# Fitting a nanobody to a bacterial lectin, mutation by mutation

The surface this nanobody covers is a patch of strands and loops on a lectin from Pseudomonadota. Charged and polar side chains lie there alongside a tyrosine, a methionine and other greasy groups.

Target lectin: MTNTLTPGQSLSKTQSIRSNNNGYELVLQEDGNLVLYRTIDMKALWASGTNGKAASRVIMQGDGNLVLYGYENHCSNPLWSSNTADHPSSYLILQDDGNLVIYYPKDPTWSSNTAS

Starting nanobody: QVQLVETGGGLVQAGGSLRLSCVASGGTSITNHEGWFRQAPGKERDFVAGILISSGSIYYQDSVKGRFTISRDNAKNTVYLQMNSLKPEDTAVYYCKALIYDGGRGRVDEEVWGRGTLVTVSS

Predicted starting complex, target first:
């Protein structure tokens, strides 16, 4: 079980990510809702609010938007999004403090200094 | 309206085993999360074990890990708690809890509790 979605990764129904300390789980449920649970007391802390909709998958897109798609009439359609496009290479992490965060990388940490 | 009914409680000697059952009935609601809590005399209700139905993830309180096993029979809409190596400190009323989707009433599922079943572990 991983605690991140990196660009291009997705969760289909029944799939989840879990914090490293196992205290929190984000699951795309059979009912179509994307829900963050605290595990020690079975409390739902956050949800996309898409319960009862024909959800298919949630994807951490390369443009930095986290989008929950449904699939109807042979077309994918967005049901919910983080509305964080225009932030390329962002990633989603479920932290050990229970916070669900999308981080946008913006500072280089190393370079070969080989640009012309 | 979903109702939860626990069975399987009783008196057992230390070192013994019991299996609790929780049957969900009463409608077309989808159960997303089920678990067991217990309340010992004079104490607050404590988490024992839980299962996230969609992902299959299972969680235990540390004091029962290795002795108790939660499982679910989806066809029977029943969650079980197999309790082995029982100790007097396991004496409590055991409650089933479920998080139920009942037609989109709120952003998150509604909590439903059973009425409880008494487990007494004698030394």
């Amino acid at each position: 079980m991983t605690n991140t979605l990196t660009p291009g990764q997705s969760l289909s129904k029944t799939q989840s990510i879990r914090s490293n300390n196992n205290g929190y789980e984000l699951v795309l449920q059979e009912d179509g809702n994307l829900v963050l649970y605290r595990t020690i007391d079975m409390k739902a802390l956050w949800a996309s609010g898409t319960n009862g909709k024909a959800a298919s998958r949630v994807i951490m897109q390369g443009d930095g938007n986290l989008v929950l798609y449904g699939y109807e009439n042979h077309c994918s359609n967005p049901l919910w999004s983080s509305n964080t496009a225009d932030h390329p290479s962002s990633y989603l992490i479920l932290q050990d403090d229970g916070n669900l965060v999308i981080y946008y990388p913006k500072d280089p940490t190393w370079s070969s200094n080989t640009a012309s | 309206q979903v109702q939860l009914v626990e069975t399987g409680g009783g008196l057992v000697q230390a070192g013994g085993s019991l299996r609790l059952s929780c049957v969900a009935s009463g409608g077309t609601s989808i159960t997303n999360h089920e678990g067991w809590f217990r309340q010992a005399p004079g104490k607050e209700r404590d988490f024992v074990a839980g299962i996230l139905i969609s992902s299959g993830s299972i969680y235990y309180q540390d004091s029962v890990k290795g002795r108790f096993t939660i499982s679910r029979d989806n066809a029977k809409n029943t969650v079980y708690l197999q309790m082995n190596s029982l100790k007097p400190e396991d004496t409590a009323v055991y409650y089933c809890k479920a998080l139920i989707y009942d037609g989109g009433r709120g952003r998150v599922d509604e909590e439903v509790w059973g009425r409880g079943t008494l487990v007494t572990v004698s030394s």

The structures and binding effects described here are all computed, and none has been measured. Numbering runs sequentially along each chain, without an antibody numbering scheme. Mutations are always in the nanobody, and each variant is built from and compared with the incumbent, the best design so far.

## 1. What do Y59I and R107G do?

Prediction: The variant ranks far lower than the starting design. In CDR2, Y59 hydrogen-bonds to the lectin's R18 and E25, whereas isoleucine has no polar group and only rests against target T39. In CDR3, glycine gives up the arginine's contacts with target A47 and G49. Either loss could matter.

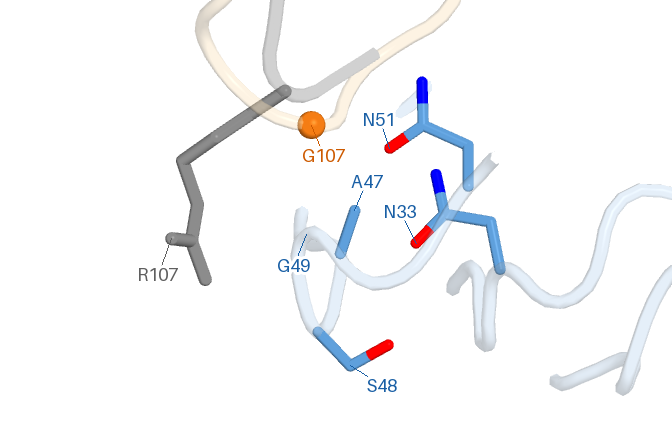
R107G near target N33, A47 and G49, with the old side chain gray, the new one orange and target residues blue. Only one of the repeated predictions is pictured each time, with dashes for its possible hydrogen bonds; the discussion ignores those that don't recur across predictions.

## 2. How do S57G, Y59H and L99F fare?

Prediction: The effect is strongly negative, and the variant has no reliable modelled position. S57 and Y59 both hydrogen-bond to target R18 and E25, while L99 lies against target Y37 and M42. Removing both hydroxyls plausibly undoes that polar network, though the bulkier phenylalanine may contribute.

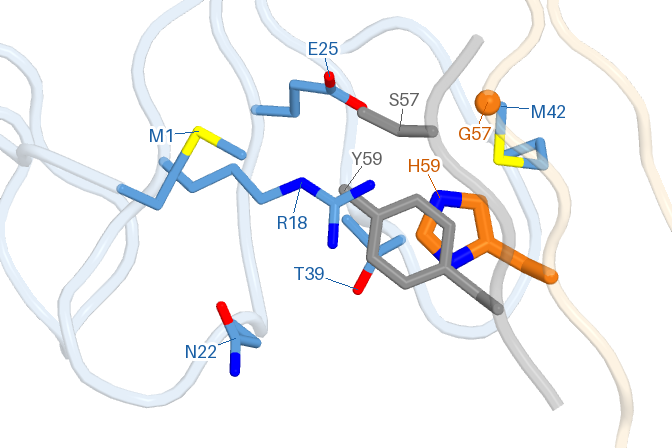
Y59H and S57G beside target R18, E25 and T39.

## 3. What happens with E34M and V108P?

Prediction: This is a better predicted binder, and it becomes the incumbent. Position 34 only grazes target M42 before and after, and proline loses the valine's contact with target A44. Nanobody S54 gains packing on target Q29, but other contacts disappear, so the interface offers no clear explanation.

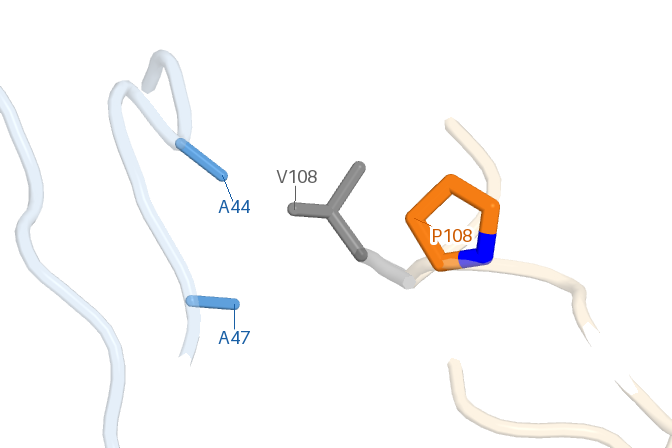
V108P near target A44 and A47.

## 4. Is there room for G35Q and L52R?

Prediction: The pair ranks far lower, with no dependable binding geometry. L52 sits against target E25 and Y37, and G35 lies just within reach of target M42. Arginine could in principle pair with E25, but both replacements add polar bulk that may not fit.

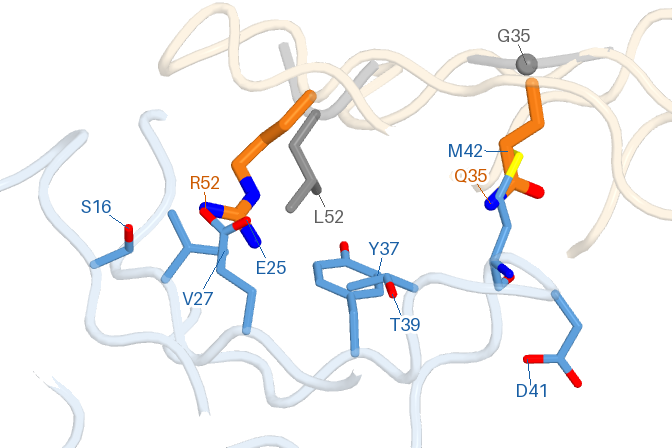
L52R and G35Q laid onto the incumbent's pose, near target E25, Y37 and M42.

## 5. What comes of N32H, Y59R and Y101E?

Prediction: The variant is a much poorer predicted binder. H32 hydrogen-bonds to target Q29 and D31, but R59 abandons target R18 and E25 for T39 and the N22 backbone. E101 trades ring packing on target N51 and G52 for a hydrogen bond to N51, and puts negative charge near D31. The new bonds apparently cannot make up for the tyrosines.

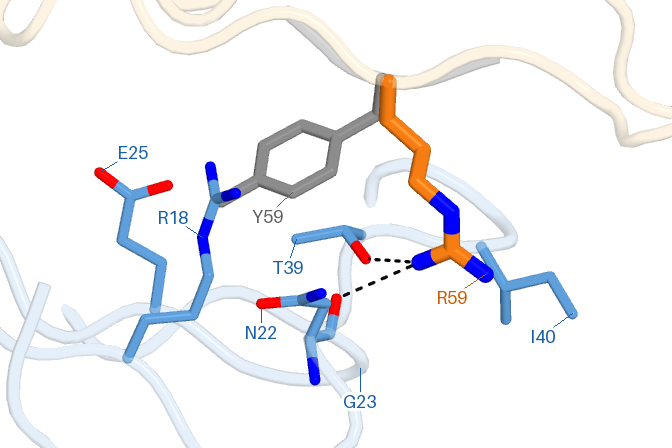
Y59R among target R18, N22, E25 and T39.

## 6. How about L52T, Y59R and Y101T?

Prediction: The effect is strongly negative. T52 gains a hydrogen bond to target E25 but loses Y37, and R59 again leaves target R18 and E25. T101 bonds to target D31 instead of covering N51 and G52. With no acid at 101 this time, charge repulsion alone cannot explain both of these variants.

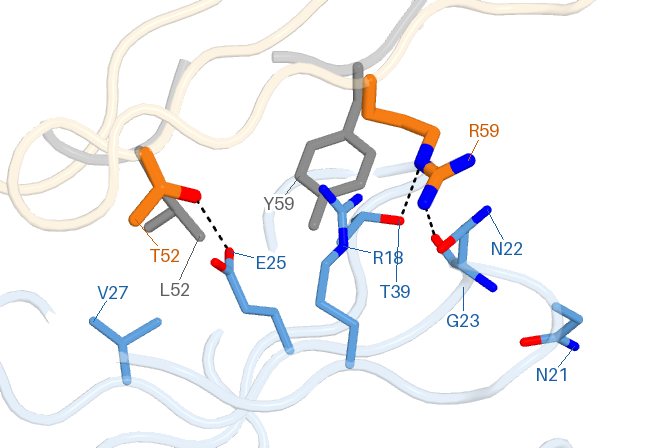
Y59R and L52T with target R18, N22, E25 and T39.

## 7. Where do L52H, R107S and E111Y lead?

Prediction: They rank far below the incumbent, and the docking is uncertain. Histidine puts a polar ring where leucine meets target E25 and Y37, and tyrosine removes E111's salt bridge to target K43. R107 only brushes target N51 in the incumbent, so the other two mutations are likelier causes.

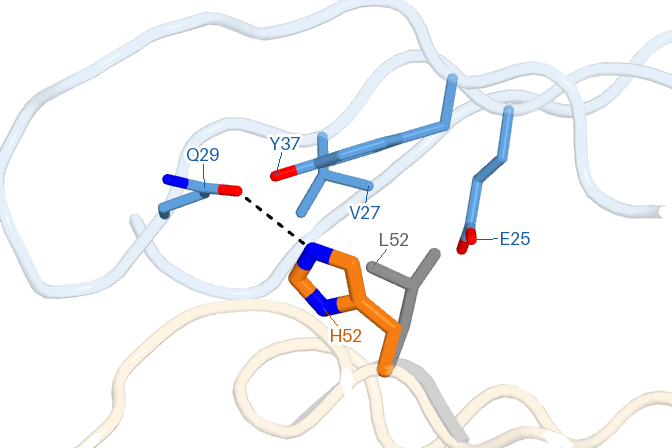
L52H near target E25, V27 and Y37.

## 8. What do H33V and L52I change?

Prediction: The effect is positive, and both mutations carry forward. H33 touches target M42, while valine reaches both M42 and Y37. I52 keeps the leucine's contacts with target E25 and Y37 and adds M42. Branched hydrophobic side chains seem to suit this greasy patch, even as framework F37 loses its contacts, though neither mutation is tested alone.

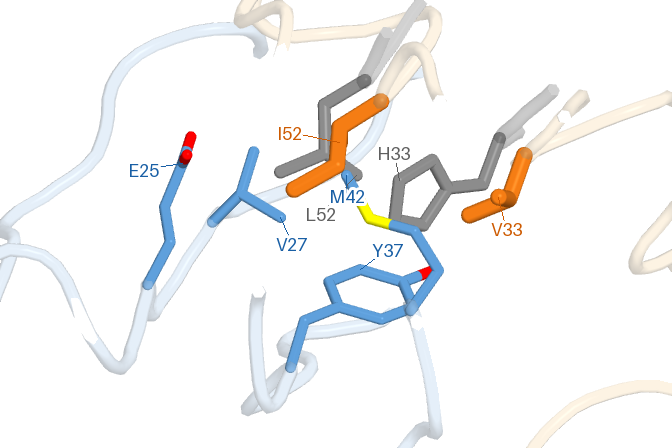
L52I and H33V around target E25, Y37 and M42.

## 9. How do S55T and G106I compare?

Prediction: The variant ranks lower. Threonine preserves the serine's hydrogen bond to target E25 and adds packing on V27. I106 settles against target G49, which glycine hardly reaches. Nanobody S54 loses target Q29, but the contacts do not clearly account for the decline.

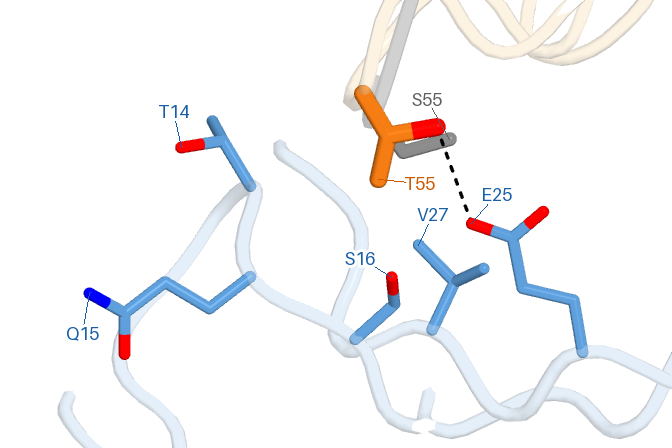
S55T beside target E25 and V27.

## 10. What follows from T28D, S54A and G104I?

Prediction: The result is a better predicted binder, and all three join the incumbent. Alanine keeps the packing on target Q29 but drops the serine's bond to the E30 backbone, which therefore looks dispensable. Position 28 stays off the target, and 104 still only skims target N51. Nanobody I30 gains contact with target D31, but the source of the improvement is unclear.

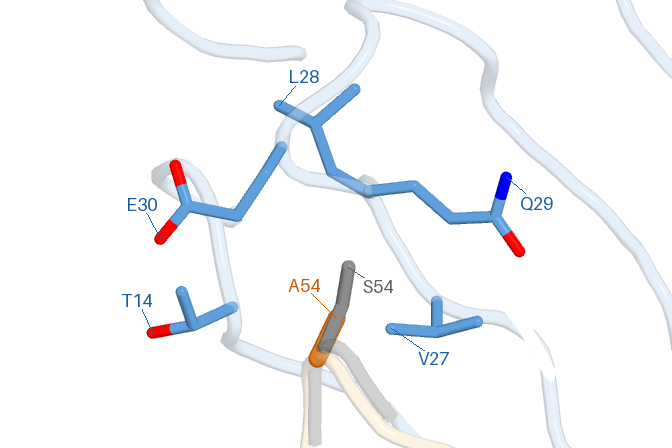
S54A next to target Q29 and E30.

## 11. Can the interface take S55E and Y59Q?

Prediction: The effect is strongly negative, with no trustworthy placement on the lectin. S55 and Y59 both hydrogen-bond to target E25. Glutamate at 55 would bring one acid up against another, and glutamine lacks the ring that spans target T39 and M42.

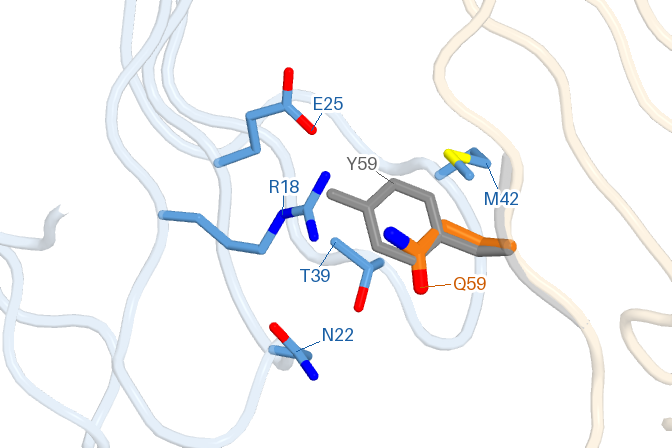
Y59Q laid onto the incumbent's pose, near target R18, E25, T39 and M42.

## 12. What is the effect of Y59I with R105Q?

Prediction: This variant ranks far lower. Q105 retains the arginine's packing and backbone hydrogen bond at target G52. I59 still touches target T39 and M42 but loses the bonds to R18 and E25. That points to the tyrosine's hydroxyl as important, although the charge lost at 105 could also count.

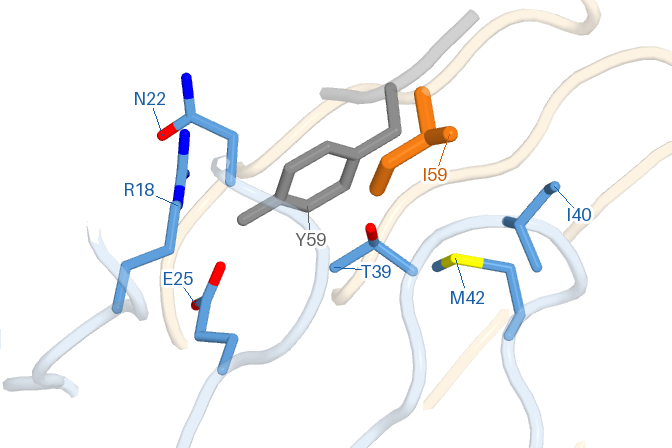
Y59I with target R18, E25, T39 and M42.

## 13. What do S55N and D109G bring?

Prediction: They give a much poorer predicted binder, whose orientation is unresolved. Glycine removes an acid close to target D31, which should ease repulsion but may loosen CDR3. Asparagine may be too large to reproduce the serine's bond to target E25.

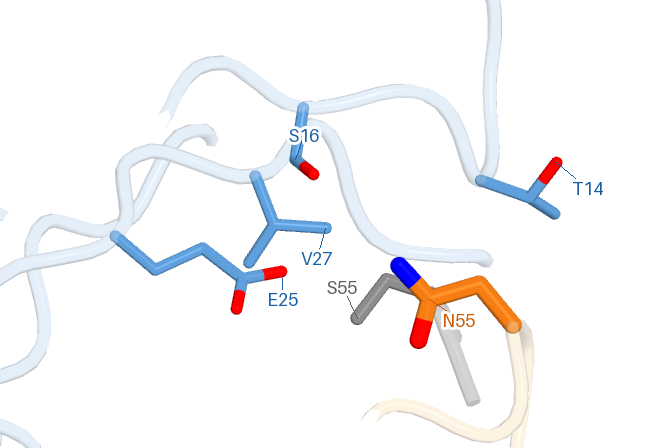
S55N laid onto the incumbent's pose, near target S16, E25 and V27.

## 14. How does I51L with Y101P turn out?

Prediction: The effect is negative. Position 51 has little target contact either way. Y101, however, covers target D31, N51 and G52, while proline only grazes D31. Nanobody N32 and R105 also lose hydrogen bonds, and gains at K97 and L99 apparently fail to compensate.

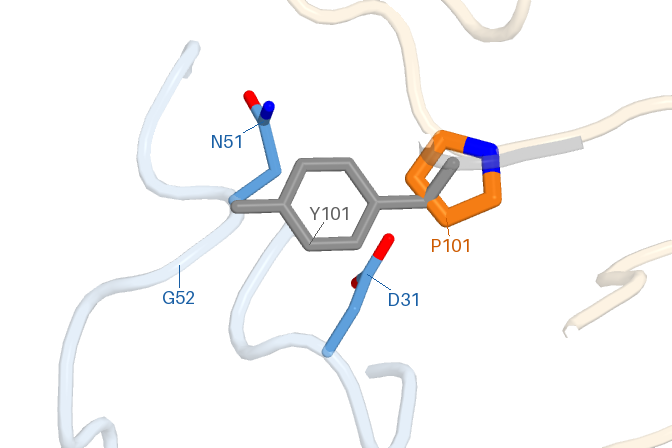
Y101P beside target D31, N51 and G52.

## 15. What about I52E and I104F?

Prediction: The pair ranks far lower and finds no convincing binding arrangement. I52 nestles against target E25, Y37 and M42, so glutamate would put charge in a greasy spot beside another acid. That seems a likelier cause than the change at 104, which scarcely meets target N51.

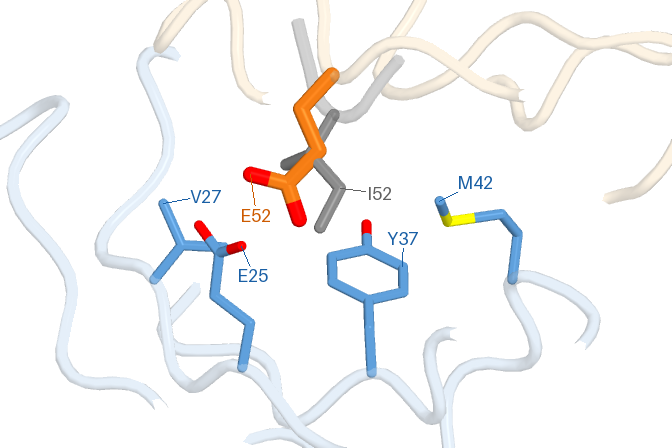
I52E laid onto the incumbent's pose, near target E25, Y37 and M42.

## 16. What results from V33N, G106L and D109E?

Prediction: The effect is strongly negative. N33 bonds to the backbone of target M42 but loses the valine's contact with Y37. L106 forfeits the glycine's backbone bond to target N51, and nanobody R105 and R107 lose their hydrogen bonds too, suggesting a shifted loop. E109 sits clear of target D31, evidently without offsetting these losses.

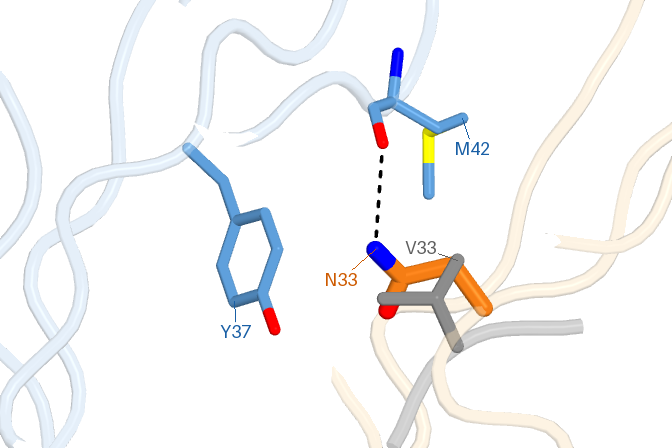
V33N against target Y37 and M42.

## What this lectin wants from a binder

The best design is variant 10, which carries T28D, H33V, E34M, L52I, S54A, G104I and V108P. It ranks far higher than the start, and its interface is predicted with confidence.

Final nanobody: QVQLVETGGGLVQAGGSLRLSCVASGGDSITNVMGWFRQAPGKERDFVAGIIIASGSIYYQDSVKGRFTISRDNAKNTVYLQMNSLKPEDTAVYYCKALIYDGIRGRPDEEVWGRGTLVTVSS

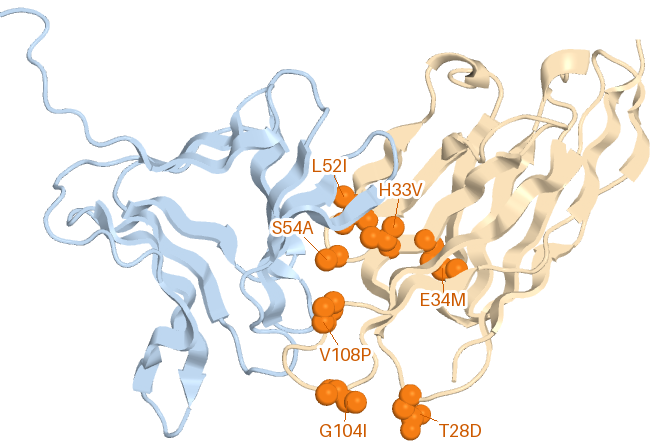
The final complex, with the target pale blue, the nanobody pale orange and side chains that differ from the start as orange spheres.

Because mutations always come in groups, preferences at single positions are inferences. The predictions favor hydroxyls facing target R18 and E25, supplied by nanobody S55, S57 and Y59. Every variant that replaces Y59 ranks far lower, and none with a larger residue at 55 improves.

Around target Y37 and M42, they favor compact hydrophobic side chains such as V33 and I52, with framework F47 covering target I40 to M42. At target Q29 and D31, nanobody N32 supplies hydrogen bonds, and alanine suffices at 54. Near target N51 and G52, they favor the ring of Y101 and a glycine at 106, within a CDR3 stretch that hydrogen-bonds to both.

The changes to avoid are polar or charged residues at 52, acids facing target E25, and trading either interface tyrosine, Y59 or Y101, for new hydrogen bonds elsewhere.